Designing a minibinder against a YodL-like protein

The target was a YodL-like protein from Bacillaceae.

Target sequence: MVRLWGKKMWMAKRVYEAVIFQTPRFGETKGYRQVCRITVTAADHREALSTLYRMFNVADLMPKNCQARFMGTGDIVLIDEGRKGQTYYRLCPDGWKPVERQRVC

Starting minibinder: DENASTPENFARRKKALKFMKKAIKKLKKLLKKKGLSEDQRFMFETHLKNTKKYAKKMKAKLAVDEKLAKDGKLLPSAAELN

The two are predicted to dock like this:
């Protein structure tokens, strides 16, 4: 039991502001629209994206105040850190990959 | 009108189904890999399940489009209606 609790207890969590973009129909590659703005508490971007994926793919966790479909391939998440920057990620079959802002239109 | 069986929507839906089939093929391959973490397995399994659901719905819409196309009954495009 020597170091396990230390790793778990020292993962500082932050509140990230996230914006979800989806095309009007699943399977399209352009015409993205903002469908949700939400906060998520996580240690880093990877955990934030993993949390968002679970939230938008488990029916009981899906935000009811958003016009979102289940999150899938092609969807985009902006993690907005204000002064620290804005990072866009696209969901691919093998995971999240950073993309440039101009691809969100 | 985005649900209508127009030639434009028929073409759009065929392209979307092709996109979904490619994702399904890749997800099936990813799930055969050894050493997947719990998070990877959850994502790939859920991703595959939901993509298959979208593809099933798209196939159903395309079946209607294909029948109407064979019968010469696809709805005209918005430009043709004006």
């Amino acid at each position: 039991m020597v170091r396990l609790w230390g790793k778990k207890m020292w993962m500082a969590k932050r509140v990230y502001e996230a914006v979800i973009f989806q095309t009007p129909r699943f399977g399209e590659t352009k015409g993205y629209r903002q469908v949700c703005r939400i906060t998520v508490t996580a240690a880093d971007h990877r955990e934030a994206l993993s949390t968002l994926y679970r939230m938008f793919n488990v029916a009981d966790l899906m935000p009811k105040n958003c016009q979102a479909r289940f999150m899938g391939t092609g969807d985009i998440v902006l993690i907005d850190e204000g002064r620290k920057g804005q990072t866009y990620y696209r969901l691919c079959p093998d995971g999240w990959k950073p993309v440039e802002r101009q691809r969100v239109c | 009108d985005e649900n209508a069986s127009t030639p434009e929507n028929f073409a759009r839906r065929k392209k979307a189904l092709k996109f979904m089939k490619k994702a399904i093929k890749k997800l099936k391959k990813l799930l055969k890999k050894k050493g997947l973490s719990e998070d990877q397995r959850f994502m790939f399994e859920t991703h595959l399940k939901n993509t298959k659901k979208y593809a099933k719905k798209m196939k159903a819409k395309l079946a209607v489009d294909e029948k109407l196309a064979k019968d010469g009954k696809l709805l005209p495009s918005a430009a043709e209606l004006n």

All structures and binding effects here are model predictions, and experiments might show something different.

Mutant 1. The binder's histidine 47 was changed to asparagine and valine 64 to glutamate, both in helix 2, and predicted binding was stronger. His47 had hydrogen-bonded to the target's Tyr53 and Thr73 while resting against Leu91 and Pro93. The smaller Asn47 kept those bonds and lay against Gly72 instead. Position 64 made no lasting contact in either form, so a better fit at 47 was the likelier cause, although neither mutation was tested alone. This mutant became the template.

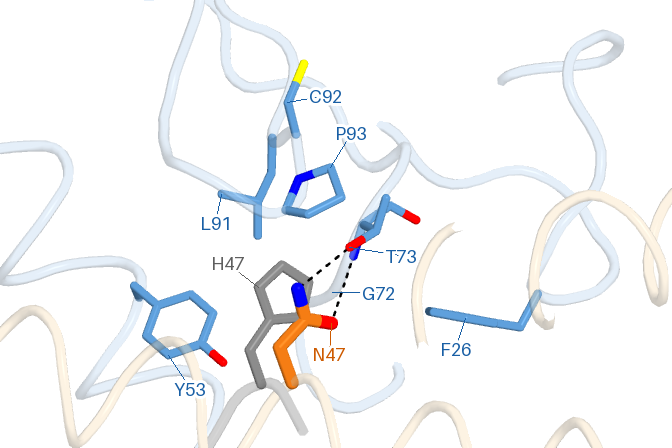
Histidine 47 to asparagine, with the old side chain in gray, the new one in orange and target residues, including Tyr53, Gly72 and Thr73, in blue. The close-ups each come from a single predicted structure, whose polar contacts are dashed; the description keeps to bonds found in a majority of the models.

Mutant 2. Changing aspartate 39 to proline in helix 2 left the modelled interaction about as strong as before. Asp39 had formed a hydrogen bond with the target's Ser50 and a salt bridge with Arg54, whereas proline only grazed both. These polar links apparently added little, as often happens where water competes for the same groups. The template was kept.

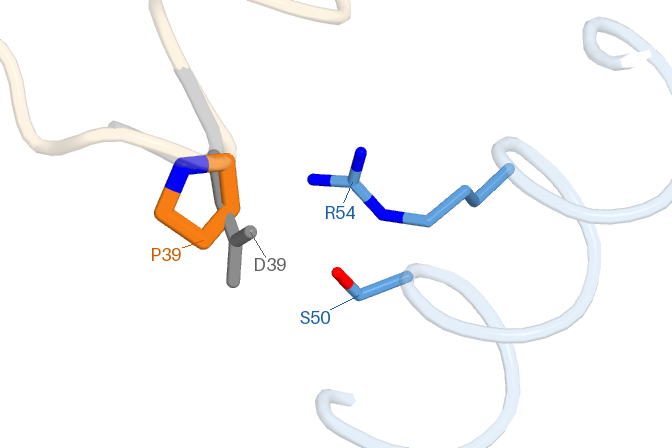
Aspartate 39 to proline, beside the target's Ser50 and Arg54.

Mutant 3. Phenylalanine 42 to aspartate, also in helix 2, was expected to reduce affinity. The ring had lain across Tyr53, Arg54 and Asn57 on a target helix. Aspartate held no lasting contact, even with the positive Arg54 nearby. Covering this surface seemed to matter more than offering an opposite charge, and Phe42 stayed.

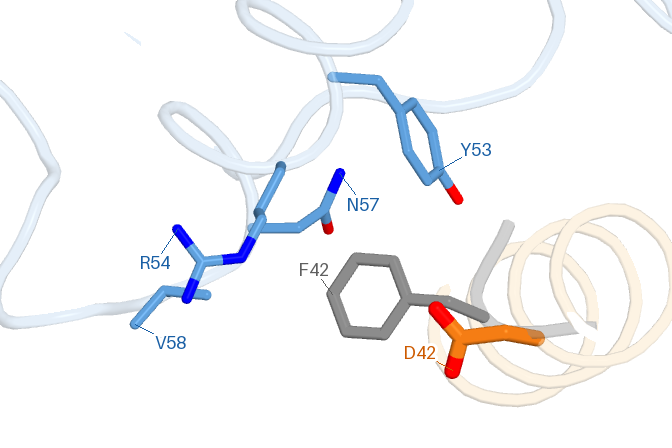
Phenylalanine 42 to aspartate, near the target's Tyr53, Arg54 and Asn57.

Mutant 4. With alanine 16 changed to leucine in helix 1, the modelled interaction got much weaker. Both residues touched Gly27 in a target loop, but the mutant lost contacts elsewhere, including those from the binder's Glu2 to the target's Arg25 and from Ala23 to Thr73. Glycine lets a helix approach closely, and the larger leucine probably disturbed that fit. The mutation was dropped.

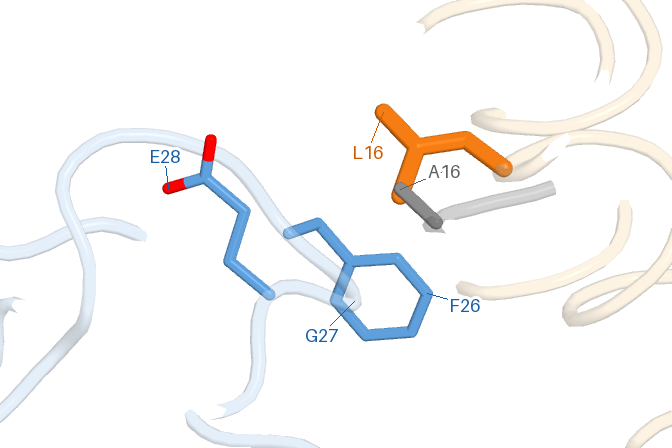
Alanine 16 to leucine, facing the target's Phe26, Gly27 and Glu28.

Mutant 5. Glutamate 38 to aspartate, in helix 2, made no appreciable difference to predicted binding. Glu38 had only brushed the target's Arg54, and the shorter aspartate had no stable partner. There was evidently little to lose at this peripheral position, and the template stood.

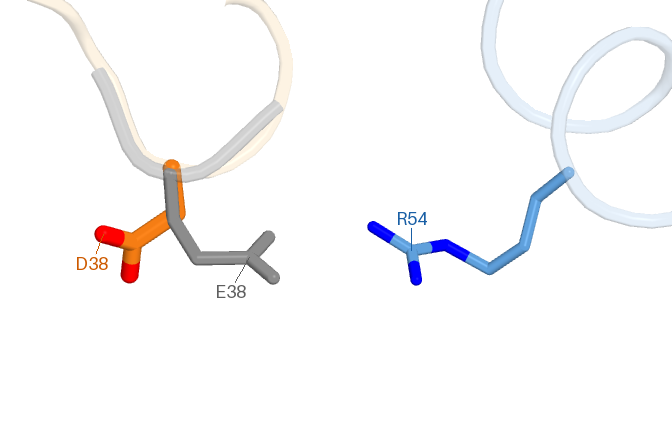
Glutamate 38 to aspartate, near the target's Arg54.

Mutant 6. Two helix 1 mutations, alanine 16 to isoleucine and phenylalanine 19 to leucine, together weakened predicted binding. Ile16 reached the target's Glu28 as well as Gly27. Leu19, however, kept none of the contacts that the ring had made with Gly27, Thr29 and Thr73. Either crowding at 16 or lost coverage at 19 could have been responsible, and neither mutation was kept.

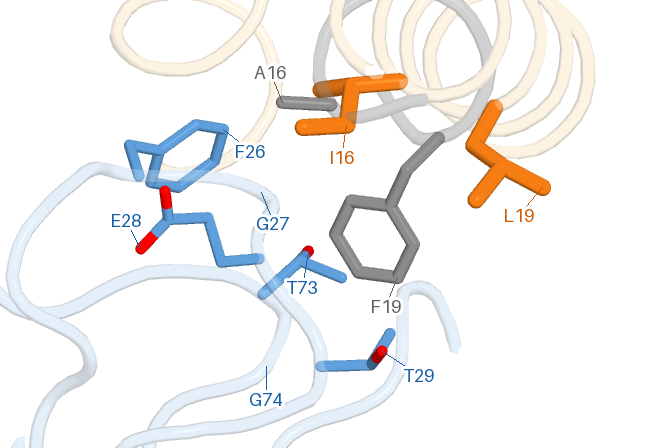
Alanine 16 to isoleucine and phenylalanine 19 to leucine, with the target's Gly27, Glu28, Thr29 and Thr73.

Mutant 7. When phenylalanine 44 was changed to leucine in helix 2, expected affinity stayed about level. Phe44 had rested against the target's Asp94, while leucine just skimmed Pro93. A nonpolar ring gains little from a charged aspartate, which may explain why it was dispensable. The template did not change.

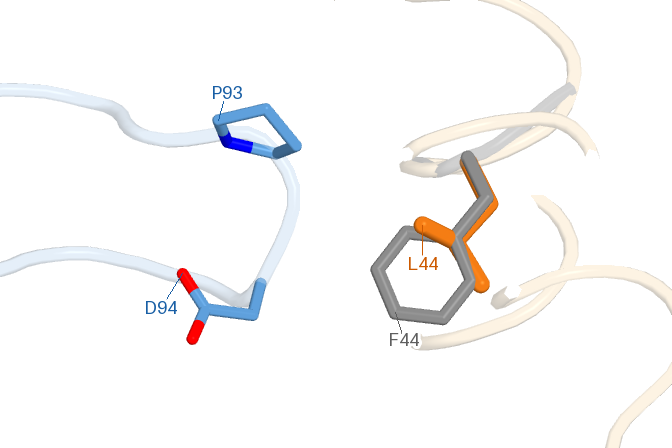
Phenylalanine 44 to leucine, beside the target's Pro93 and Asp94.

Mutant 8. Arginine 12 to phenylalanine and leucine 27 to lysine, both in helix 1, were expected to reduce affinity sharply. Phe12 kept arginine's contact with the target's Glu28 and added Arg25, and Lys27 still met Pro93. Elsewhere, the binder's Ala16 lost touch with Gly27, and Ala23 with Thr73. A rigid ring at 12 or a charge against the nonpolar proline may have unsettled the helix, but the two effects could not be separated. Both mutations were discarded.

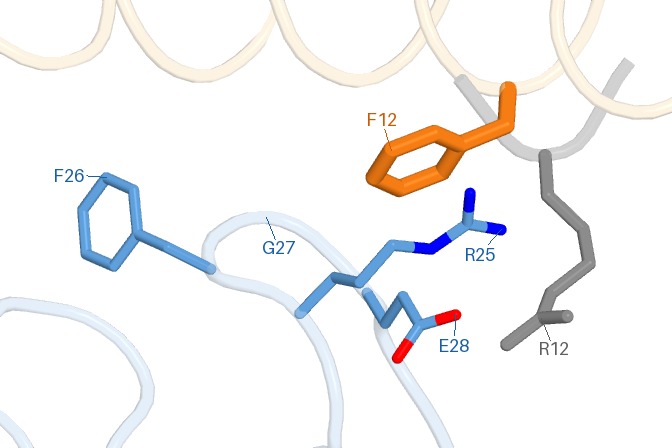
Arginine 12 to phenylalanine, with the target's Arg25 and Glu28.

Mutant 9. Arginine 12 to alanine, on its own, left predicted binding essentially unchanged. The short side chain scarcely reached the target's Arg25 and Glu28, while the binder's Asn9 gained a hydrogen bond to Arg25. Arginine therefore seemed unnecessary here, so its removal alone was unlikely to explain mutant 8. The template retained Arg12.

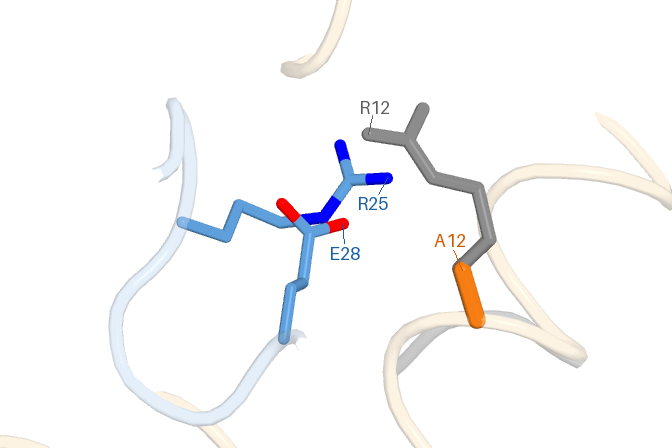
Arginine 12 to alanine, near the target's Arg25 and Glu28.

Mutant 10. Phenylalanine 44 to methionine was combined with tyrosine 54 to leucine in helix 2, and the modelled interaction held about steady. Met44 lay against the target's Asp94 as the ring had. Leu54 preserved tyrosine's contact with Phe26 but not with Arg69. Nonpolar contact with Phe26 may have been all that position 54 needed to supply. Neither mutation was adopted.

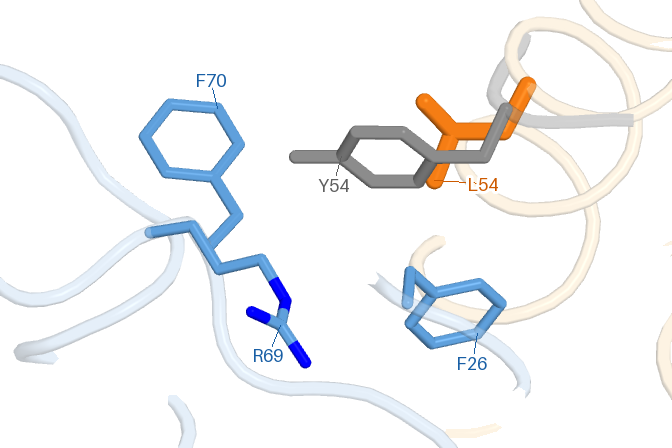
Tyrosine 54 to leucine, with the target's Phe26 and Arg69.

Mutant 11. Leucine 30 to serine, in helix 1, was expected to enhance affinity. Leucine had pressed against the target's Pro93 and Asp94, whereas serine hydrogen-bonded to the backbone of Pro93. The binder's Met43 also gained contact with Leu91. The benefit could have come from the new bond or from removing a bulky nonpolar group beside a charged loop residue. This mutant became the template.

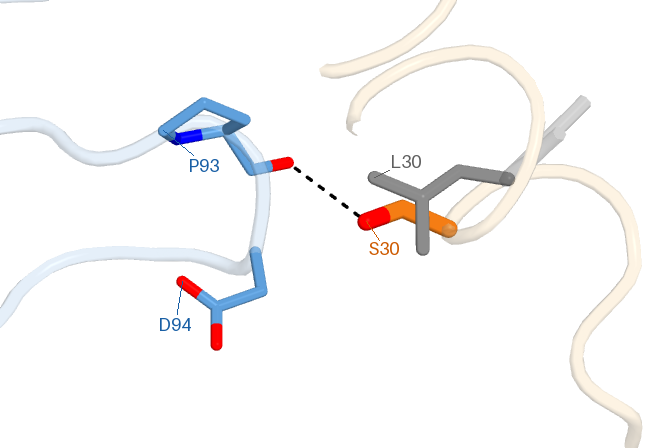
Leucine 30 to serine, beside the target's Pro93 and Asp94.

Mutant 12. Predicted binding was weaker after lysine 26 was changed to serine in helix 1 and phenylalanine 42 to glycine in helix 2. Ser26 still touched the target's Pro93, but Gly42 gave up the ring's contacts with Tyr53 and Arg54, and the binder's Asp39 lost its salt bridge. Glycine also tends to destabilize helices. Mutant 3 pointed to position 42 as the likelier cause, though this pair could not prove it. The template was retained.

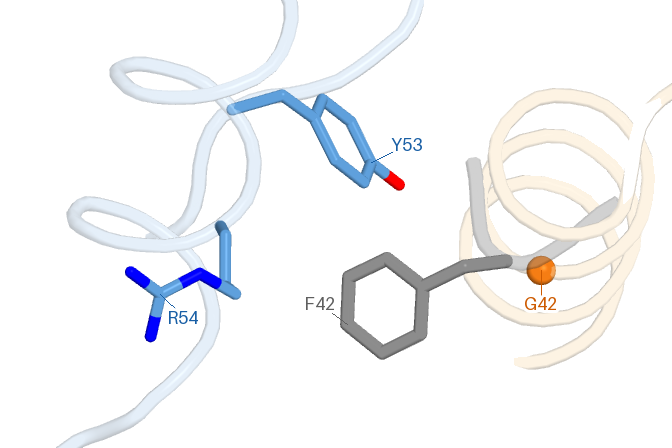
Phenylalanine 42 to glycine, facing the target's Tyr53 and Arg54.

Mutant 13. Methionine 43 to aspartate with threonine 46 to serine, both in helix 2, made the modelled interaction far weaker. Met43 had nestled among the target's Tyr53, Leu91 and Trp96. Aspartate stayed against Tyr53 and gained a salt bridge to Arg54, but lost Leu91 and Trp96. Ser46 kept threonine's contact with Tyr53 and lost Asn57. Placing a charge by a hydrophobic patch was plausibly costly, although the serine may have contributed. The pair was set aside.

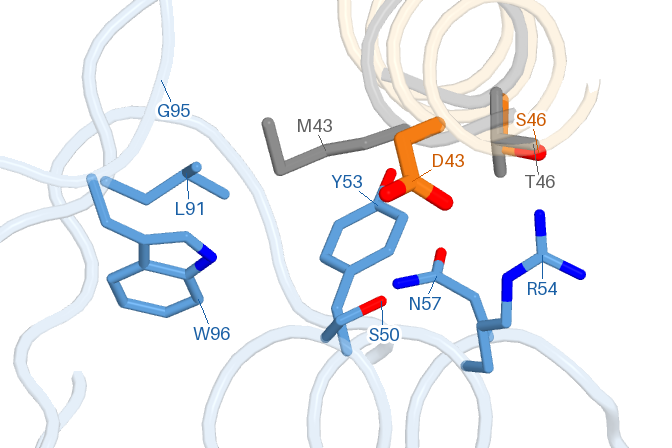
Methionine 43 to aspartate and threonine 46 to serine, with the target's Tyr53, Arg54, Asn57, Leu91 and Trp96.

Mutant 14. Asparagine 47 to tryptophan, in helix 2, greatly weakened predicted binding. Asn47 had hydrogen-bonded to the target's Tyr53 and Thr73. The mutant could not be placed reliably on the target, so its contacts were uncertain. A site that accepted histidine and asparagine probably lacked room for tryptophan's double ring. Asn47 remained.

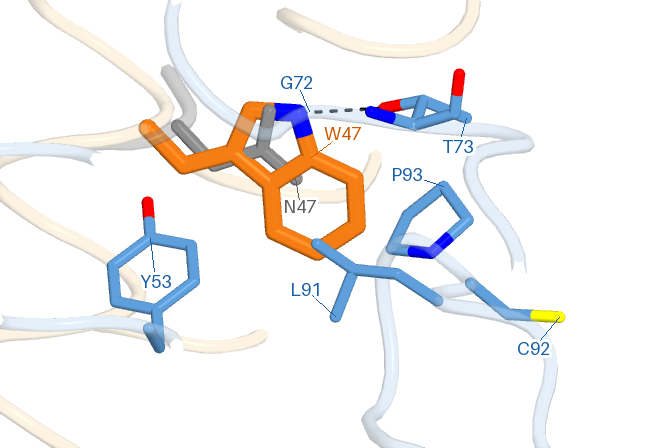
Asparagine 47 to tryptophan in an uncertain placement, with the target's Tyr53, Gly72 and Thr73.

Mutant 15. In helix 1, phenylalanine 19 to proline and leucine 27 to asparagine together lowered the expected affinity. Pro19 lost the ring's contacts with the target's Gly27, Thr29 and Thr73, and proline can also kink a helix. Asn27 made only glancing contact with Thr73 and with Pro93, where leucine had been seated. Both mutations reduced nonpolar coverage, so either could have mattered. Neither was carried forward.

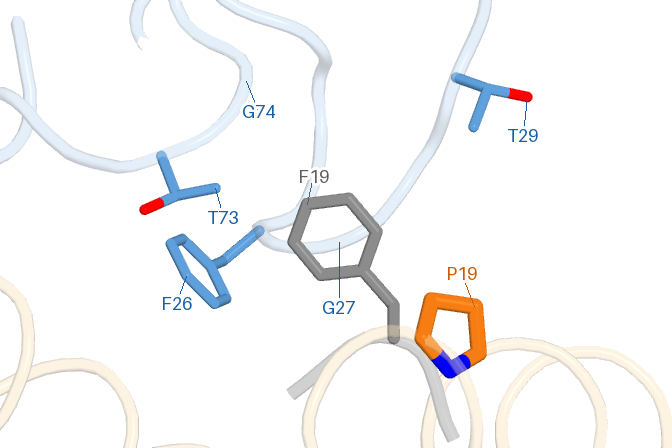
Phenylalanine 19 to proline, near the target's Gly27, Thr29 and Thr73.

Mutant 16. Serine 30 to proline, in helix 1, had no clear effect on the modelled interaction. Proline gave up the hydrogen bond to the target's Pro93 and only lightly met that residue and Asp94. This suggested that mutant 11 had gained more from shedding leucine's bulk than from the bond. Ser30 stayed in the template.

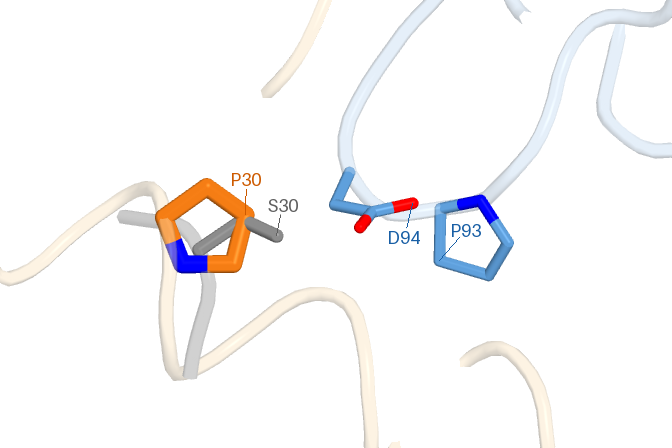
Serine 30 to proline, beside the target's Pro93 and Asp94.

Mutant 17. Glutamate 2 to tyrosine in the N-terminal loop, with alanine 16 to serine in helix 1, gave much the same predicted binding as the template. Tyr2 stayed against the target's Arg25 but lacked glutamate's salt bridge. Ser16 remained against Gly27 and added a hydrogen bond to its backbone. Unless the two effects cancelled, the salt bridge was dispensable and position 16 tolerated another small residue. The template was unchanged.

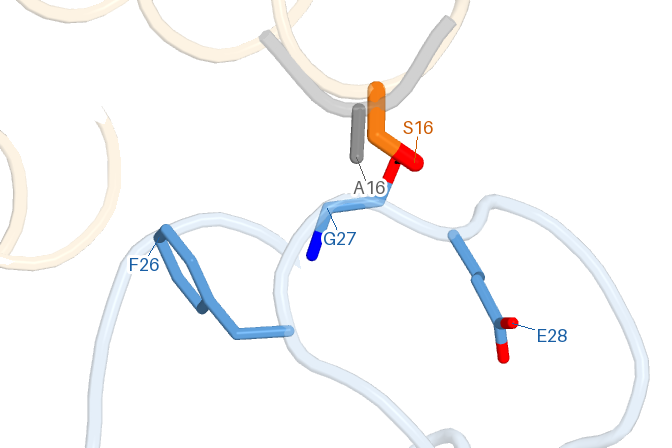
Alanine 16 to serine, facing the target's Phe26, Gly27 and Glu28.

Mutant 18. Changing arginine 12 to glutamate and serine 30 back to leucine, both in helix 1, made predicted binding much weaker. Arg12 had formed a salt bridge with the target's Glu28 in this template, whereas Glu12 set a like charge beside it. Leu30 again lay against Pro93 and Asp94, undoing the favorable mutation of mutant 11. Since alanine had been tolerated at 12, repulsion was a likelier additional cost than the missing bridge. Both mutations were rejected.

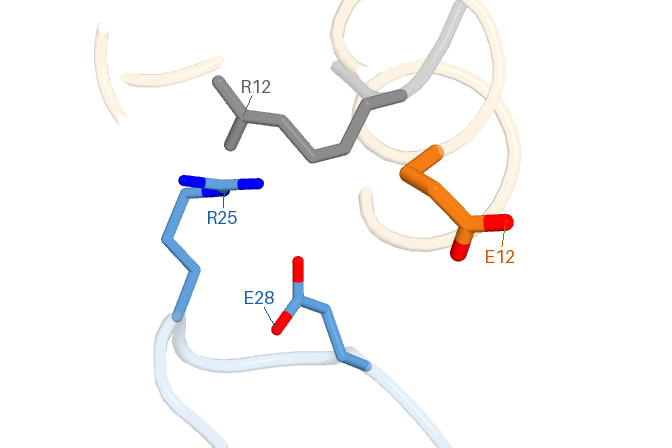
Arginine 12 to glutamate, with the target's Arg25 and Glu28.

The best design overall was mutant 11, which carried histidine 47 to asparagine, valine 64 to glutamate and leucine 30 to serine. Its predicted binding was much stronger than that of the starting design, and its interface was modelled with confidence.

Final minibinder: DENASTPENFARRKKALKFMKKAIKKLKKSLKKKGLSEDQRFMFETNLKNTKKYAKKMKAKLAEDEKLAKDGKLLPSAAELN

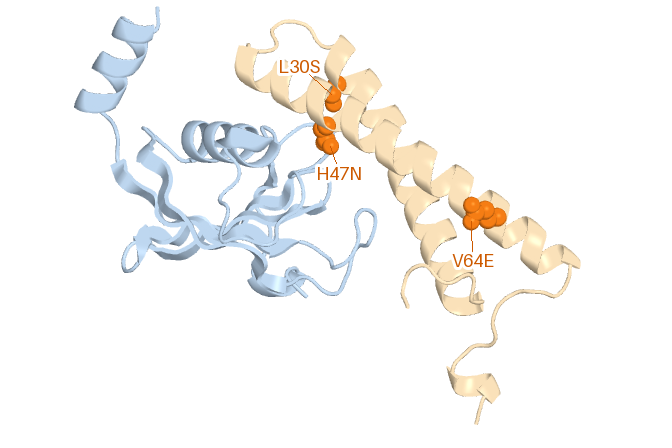
The final complex, with the target in pale blue, the binder in pale orange and the side chains that differ from the start as orange spheres.

On helix 2, the predictions favored a compact polar residue at 47, such as asparagine, bonding to the target's Tyr53 and Thr73, and a large nonpolar one, phenylalanine, at 42 over Tyr53 and Arg54. On helix 1, they favored small residues at 16, facing Gly27, and at 30, beside Pro93 and Asp94. Paired mutations gave more tentative support to Phe19 across Gly27 and Thr73, Leu27 against Pro93, Met43 by Leu91 and Trp96, and Thr46 against Tyr53 and Asn57.

Binder positions 2, 38, 39, 44 and 54 tolerated the substitutions tried, and individual salt bridges seemed to count for little. The predictions argued against bulk at 16, 30 and 47 and against removing the ring at 42. Less certainly, they also disfavored a charge at 27 or 43, and either a ring or a negative charge at 12, next to the target's Glu28.